We start with a small designed protein of 75 residues and the surface it is meant to hold. The target is a glyoxalase-like domain protein from Leptospira, and the sequence used here may be only one domain of it. Everything in this talk, the structures and the verdicts alike, comes from computation; nothing has been measured at the bench.

The target chain reads: MIHHIAIATDHPDLLKIFYDRLPGIEFEKDNLLSDGSIRSTWFRCGEALIMIEREEFRKGPQALVFDAKSSDIKKQIEMQLGDKIEDRTEYTIYLRDPDGNRIGYSSYPNPWTTQ

The starting binder reads: GYDFPDDAKFTVFSSGKDEVIVVLLPDPETGKLLFFDFFEVPKEDFEDVKEELKEKYPEAEFFDNFKEFYKKYYR

The binder lays a sheet and its second helix against the target. At the centre sits a nonpolar patch of the target: Leu14, Ile17, Phe18 and Pro98. Binder Phe35, on strand 3, packs against all four. Phe38, on the same strand, covers Leu14 and Pro98, while Phe13 and Val22 add nonpolar contacts from strands 1 and 2. From helix 2, Phe66 rests on Asp13 and Ile17, and Tyr70 lies along Lys16 and hydrogen-bonds to Asp20. Near the C-terminus, Tyr74 touches Ile17, Asp20 and Arg21, and its side chain hydrogen-bonds to the backbone of Ile17.

Around that patch the target is charged, with Asp10, Asp13, Asp20, Lys16, Arg21 and Lys84 all close by. The binder answers partly with its own backbone: Leu33 and Tyr73 hydrogen-bond to Arg21 that way, and Phe36 to Lys84. Glu40 hydrogen-bonds to target His11. This is our first working design, and each substitution is judged against the working design of the moment.

The first trial is Phe35→Tyr, in the middle of strand 3. Predicted binding is weaker, so Phe35 stays. The old ring packs against Leu14, Ile17, Phe18 and Pro98. The new one differs only by a hydroxyl, but the model no longer places the binder with confidence, so there are no new contacts to compare and the cause stays open.

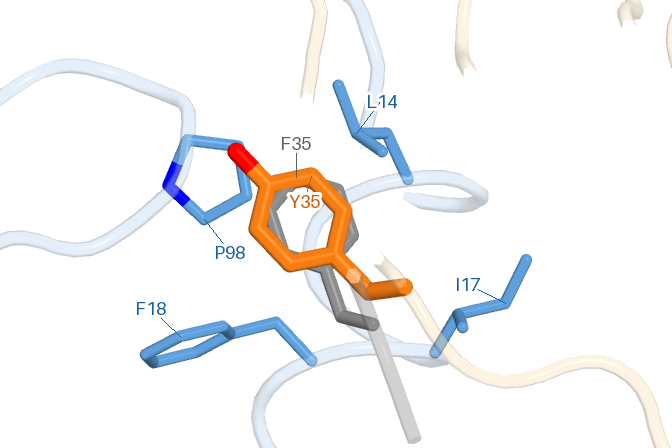
Phe35→Tyr, with the old side chain in gray, the new one in orange, and target residues Leu14, Ile17, Phe18 and Pro98 in blue. Here and below, any dashes link polar atoms that lie close in one sampled model; a bond that most other predictions lack is treated as absent in the text.

Next comes Glu40→Asn/Phe69→Ile, one change on strand 3 and one on helix 2. The modelled interface deteriorates, and the working design is unchanged. Glu40 had its hydrogen bond to His11, whereas Phe69 only grazed Ile17. The variant's placement is too uncertain to read. Asn is shorter than Glu and carries no charge, which may cost the His11 contact, but the pair was tested together and the blame can't be divided.

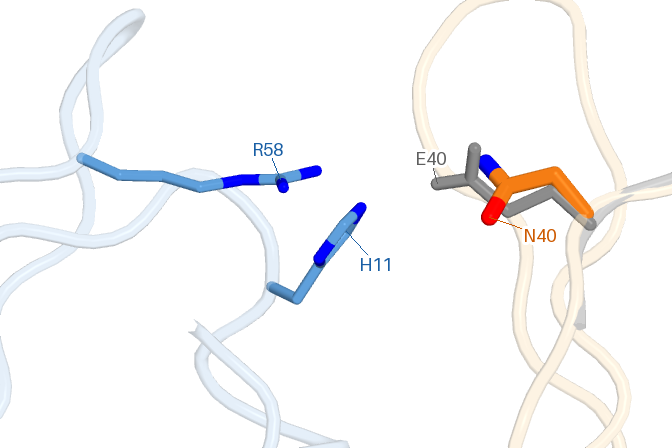
Glu40→Asn laid onto the earlier design's pose, near target residues His11 and Arg58.

The third trial is Phe35→Thr/Tyr74→Leu. Predicted binding is weaker, and both aromatic residues are kept. Phe35 fills the nonpolar centre; Tyr74 sits at the edge, against Ile17, Asp20 and Arg21. Thr is far smaller than Phe, and Leu can't make Tyr's side-chain hydrogen bond. Either loss could plausibly matter, but the model settles on no reliable arrangement and the trial doesn't separate them.

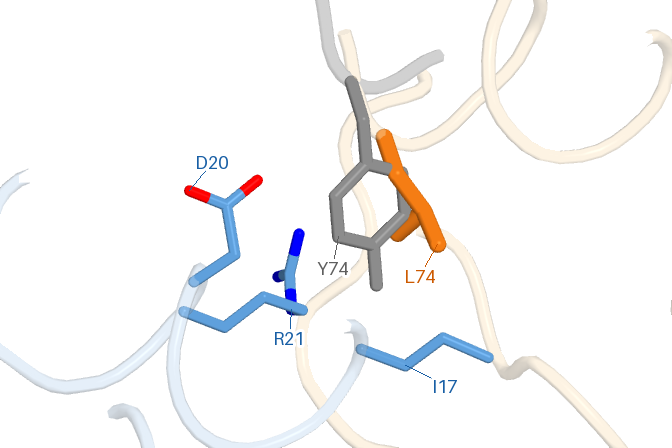
Tyr74→Leu beside target residues Ile17, Asp20 and Arg21.

Now Phe38→Ala, a single substitution on strand 3. The modelled interface deteriorates, and Phe38 remains. Its ring covers Leu14 and Pro98, and Ala has only a methyl group to offer in its place. Lost nonpolar bulk is the likely reason, though the variant's pose is itself unsure.

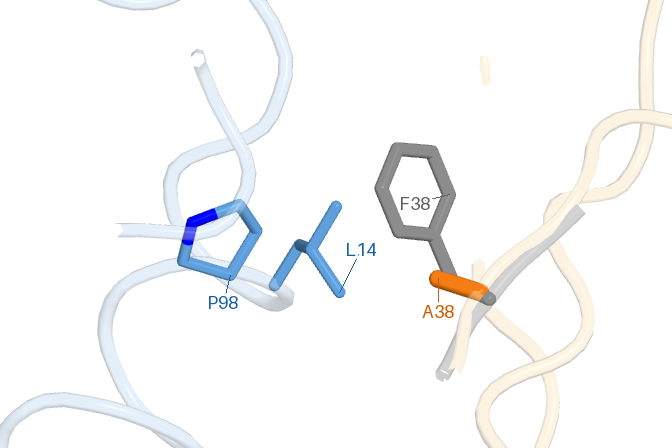
Phe38→Ala laid onto the earlier design's pose, with target residues Leu14 and Pro98.

Staying on strand 3, we take Leu33→Arg/Phe35→Trp. Predicted binding is weaker, and neither change is carried forward. Leu33 reaches Arg21 through its backbone, so its side chain isn't what makes that bond. Still, the substitution adds a positive charge to a region that already holds Arg21 and Lys84, and repulsion is a possible cause. The larger Trp ring may also fit poorly at the centre. With no dependable pose, the two can't be told apart.

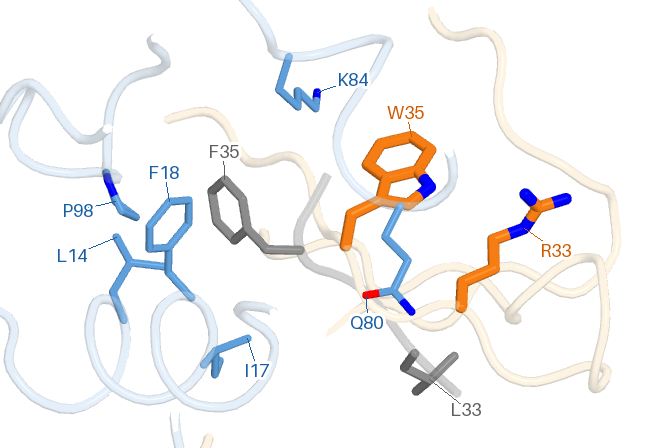
Phe35→Trp/Leu33→Arg, with target residues Leu14, Ile17, Phe18, Gln80, Lys84 and Pro98.

Tyr74→Asp is next, near the C-terminus. This time predicted binding is essentially level, and the working design keeps its Tyr. Asp74 has no lasting contact with the target, so the packing on Ile17, Asp20 and Arg21 is gone, along with the bond to Ile17's backbone. Elsewhere the binder shifts: Leu24 and Phe69 now pack against Ile17 and Asp27 hydrogen-bonds to Gln80, while Val22 leaves Leu14, Leu34 leaves Arg21 and Glu40 drops His11. The new contacts may roughly offset the lost ones.

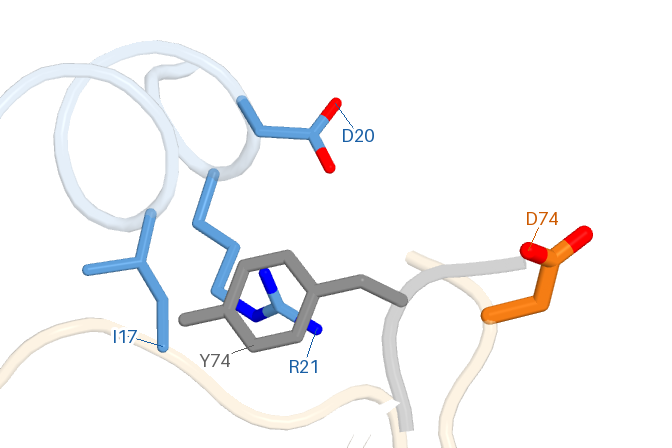
Tyr74→Asp with target residues Ile17, Asp20 and Arg21.

On helix 2 we try Phe66→His/Tyr70→Phe. The modelled interface deteriorates, and the working design stands. Phe66 had packed on Asp13 and Ile17; His is smaller and more polar, a weaker partner for Ile17. Tyr70→Phe removes the hydroxyl, and with it the means to hydrogen-bond to Asp20. Both are reasonable suspects, but the binder's position is not predicted confidently and the changes were made together.

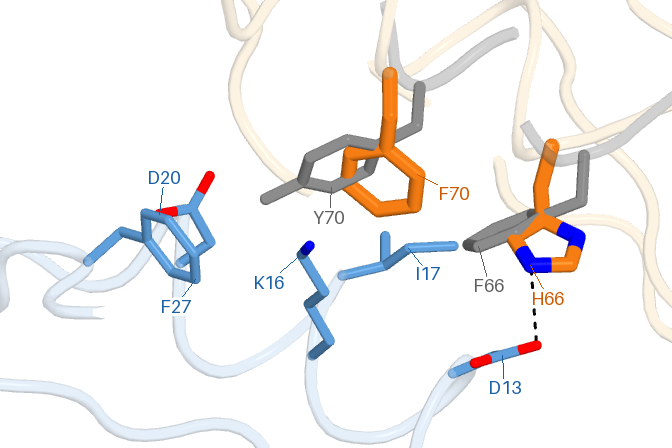
Tyr70→Phe/Phe66→His, with target residues Asp13, Lys16, Ile17, Asp20 and Phe27.

Glu40→Asp keeps the negative charge and shortens the side chain. Predicted binding is weaker, and Glu40 stays. The charge alone evidently isn't enough in this model. Perhaps Asp falls short of His11, but without a trustworthy pose that remains a guess.

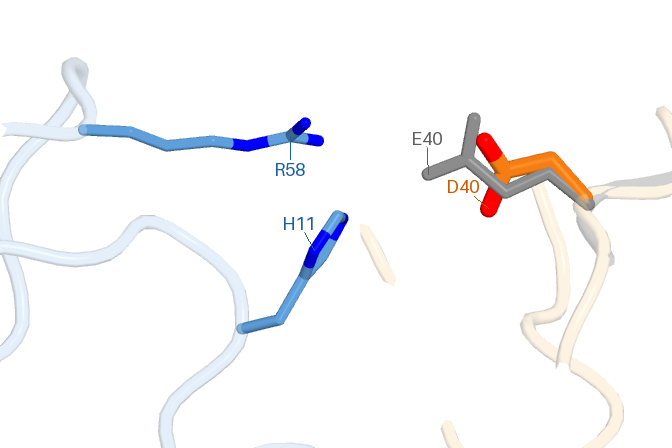
Glu40→Asp laid onto the earlier design's pose, near target residues His11 and Arg58.

Leu33→His follows, again on strand 3. The modelled interface deteriorates, and Leu33 is retained. Its recorded link to the target is a backbone hydrogen bond to Arg21, which His could in principle also make. The known contacts therefore don't explain the result, and the variant's uncertain placement adds no clue.

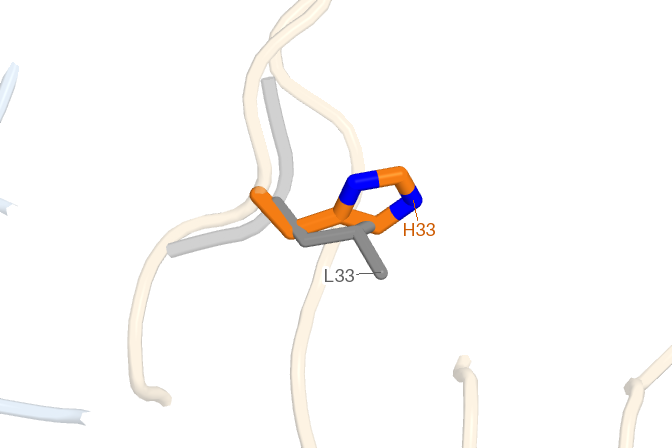
Leu33→His laid onto the earlier design's pose, where no target residue is close enough to be drawn.

The next trial joins two neighbours on strand 3: Phe35→Tyr/Phe36→Asp. Predicted binding is stronger, and both substitutions enter the working design. Tyr35 still packs on Leu14, Phe18 and Pro98, though no longer on Ile17. Asp36 keeps the backbone hydrogen bond to Lys84 and adds a salt bridge with that same lysine. Phe13 picks up His11, while Glu40 loses its bond to His11 and Tyr74 its bond to Ile17's backbone. Opposite charges meeting at Lys84 are the likeliest gain. Since Phe35→Tyr was unfavorable alone, Tyr35 seems to depend on its new setting, but Asp36 was never tried without it.

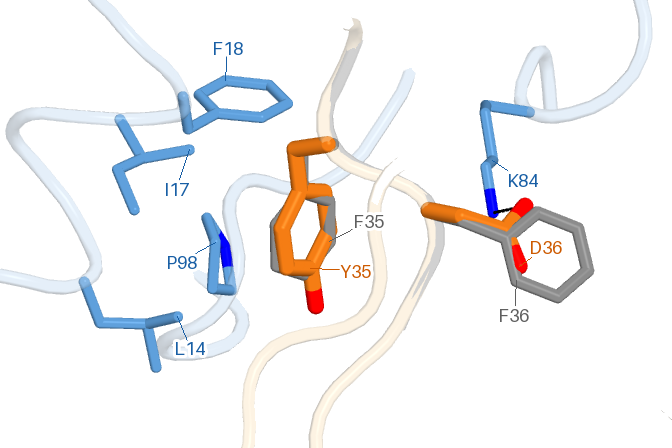
Phe35→Tyr/Phe36→Asp, with target residues Leu14, Ile17, Phe18, Lys84 and Pro98.

From this new base we test Ser15→Asn/Tyr35→Phe. Predicted binding is weaker, so Ser15 and Tyr35 stay. Ser15, on strand 1, only brushed Asp10 and His11, and Asn15 finds no steady partner. Phe35 holds Phe18 and Pro98 but gives up Leu14; Phe13 also leaves His11, and Val22 leaves Leu14. Thinner packing around Leu14 fits the drop, though which substitution causes it is unclear.

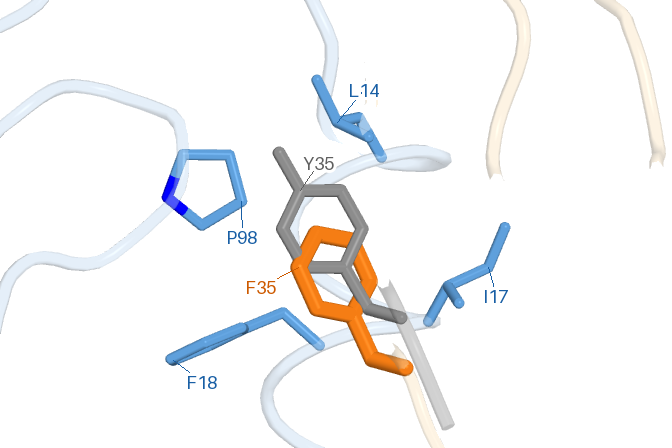
Tyr35→Phe with target residues Leu14, Ile17, Phe18 and Pro98.

Back on helix 2, Tyr70→Met is tried alone. The modelled interface improves, and Met70 joins the working design. Tyr70 had lain on Lys16 and hydrogen-bonded to Asp20. Met70 gives up that bond, stays on Lys16 and adds Ile17. A nonpolar side chain against a nonpolar residue may more than repay the lost hydrogen bond.

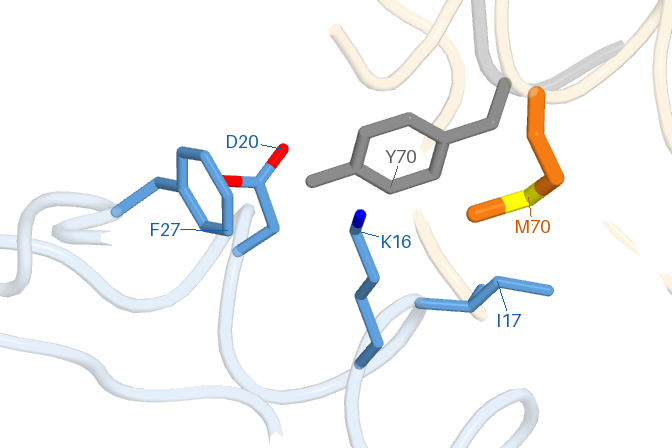
Tyr70→Met with target residues Lys16, Ile17, Asp20 and Phe27.

Asp36→Arg/Tyr73→Leu comes next. Predicted binding is far weaker, and the working design is untouched. Asp36 had its salt bridge with Lys84; Arg puts positive charge against positive charge, a likely source of repulsion. Tyr73 bonds to Arg21 through its backbone, and its own share of the loss can't be isolated. The model finds no firm placement.

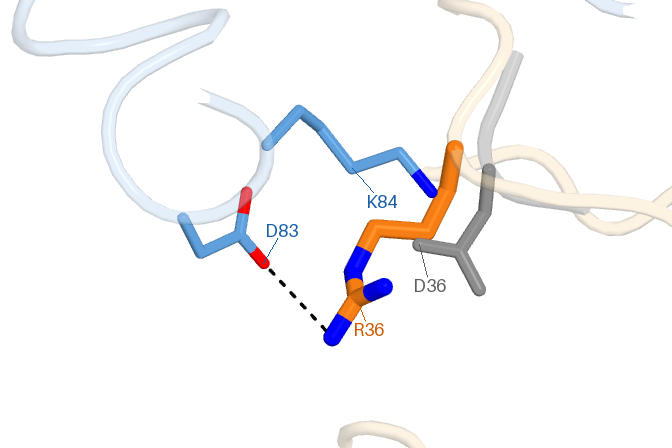
Asp36→Arg near target residues Asp83 and Lys84.

With Leu34→Phe, on strand 3, predicted binding hardly moves, and Leu34 is kept. Phe34 packs on Arg21 and Gln80 just as Leu did. Around it, Lys32 now packs on Arg21, bringing like charges close, and Glu29 lets go of Met79. The larger side chain gains no new partner, which suits a flat result.

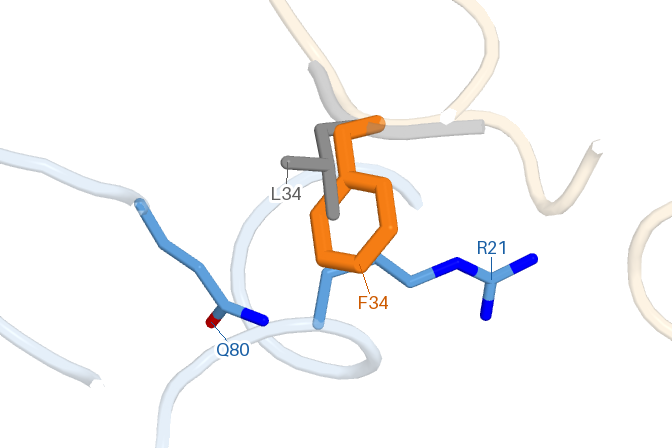
Leu34→Phe with target residues Arg21 and Gln80.

Phe66→Trp, on helix 2, is tested alone. Predicted binding is weaker, and Phe66 stays. Yet Trp66 keeps the packing on Asp13 and Ile17 and even adds a hydrogen bond to Asp13. The contacts don't account for the loss; the bulkier ring may simply fit less well.

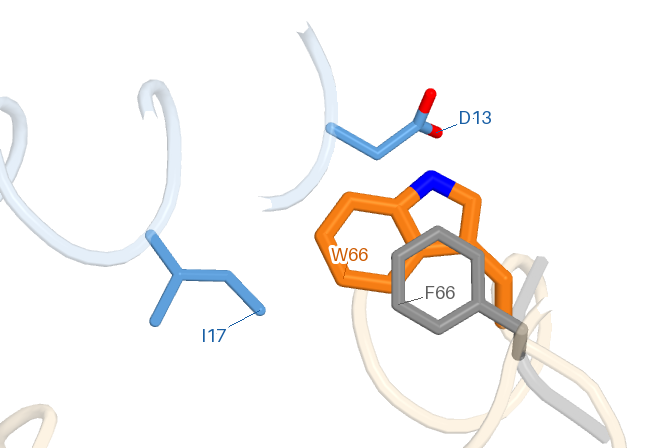
Phe66→Trp with target residues Asp13 and Ile17.

Glu29→Leu, in a loop, swaps a charged side chain for a nonpolar one. The modelled interface is about as good as before, and Glu29 is kept. Either residue packs on Met79 and nothing else, so this edge contact seems to tolerate both.

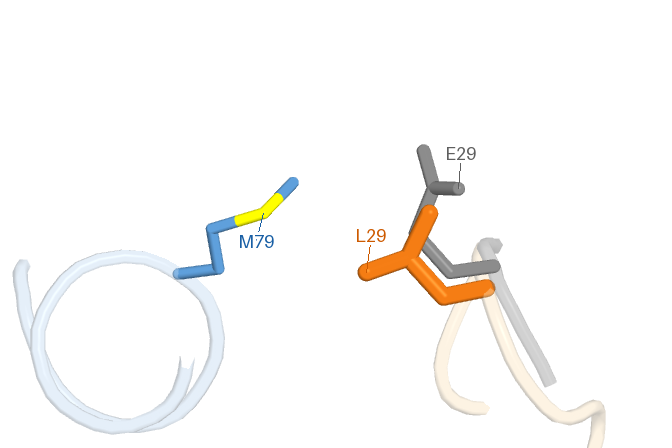
Glu29→Leu beside target residue Met79.

Then Ser15→His/Tyr74→Phe. Predicted binding is stronger, and both are adopted. His15 packs on Asp10 and hydrogen-bonds to its side chain and its backbone, where Ser15 made only slight contact. Phe74 keeps Ile17, Asp20 and Arg21, and its backbone now hydrogen-bonds to Lys16. The new polar contacts at Asp10 are a plausible source of the gain, but the two substitutions aren't separated.

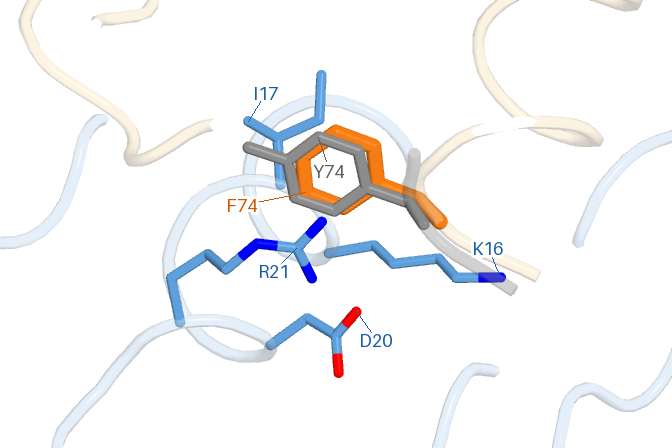
Tyr74→Phe with target residues Lys16, Ile17, Asp20 and Arg21.

That working design is the overall best, and its predicted binding is far stronger than the starting design's. It carries His15, Tyr35, Asp36, Met70 and Phe74, and its modelled pose is confident.

The final binder reads: GYDFPDDAKFTVFSHGKDEVIVVLLPDPETGKLLYDDFFEVPKEDFEDVKEELKEKYPEAEFFDNFKEFMKKYFR

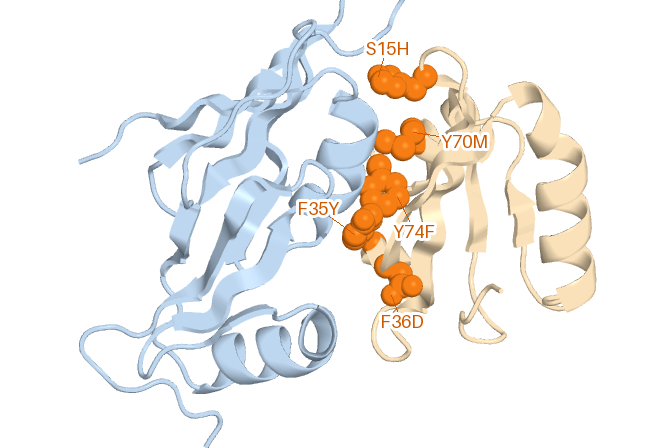
The whole final complex, with the target in pale blue, the binder in pale orange, and the side chains that differ from the start as orange spheres.

So what does this target want from a binder? The predictions favor nonpolar cover over Leu14, Ile17, Phe18 and Pro98. Phe13, Val22 and Phe38 supply it from the sheet, and cutting Phe38 down to Ala is unfavorable. Position 35 wants an aromatic ring, with Tyr favored only once Asp36 is beside it; Thr and Trp fared poorly, though each was tested with a partner.

At position 36, a negative charge suits Lys84, and a positive one is best avoided. Position 15 appears to reward a side chain that can hydrogen-bond to Asp10, as His does and Asn does not, with the caveat that both were tested in pairs.

On helix 2, keep Phe66, since neither Trp nor the pair containing His helped, and favor Met at 70, where it reaches Ile17. Position 74 is more forgiving: Phe sits in the best design, yet Asp cost little in the original one. Leu33 is best left alone, as is Glu40, although its bond to His11 is missing from the final model. Positions 29 and 34 accept a change without much effect, so they offer little to gain.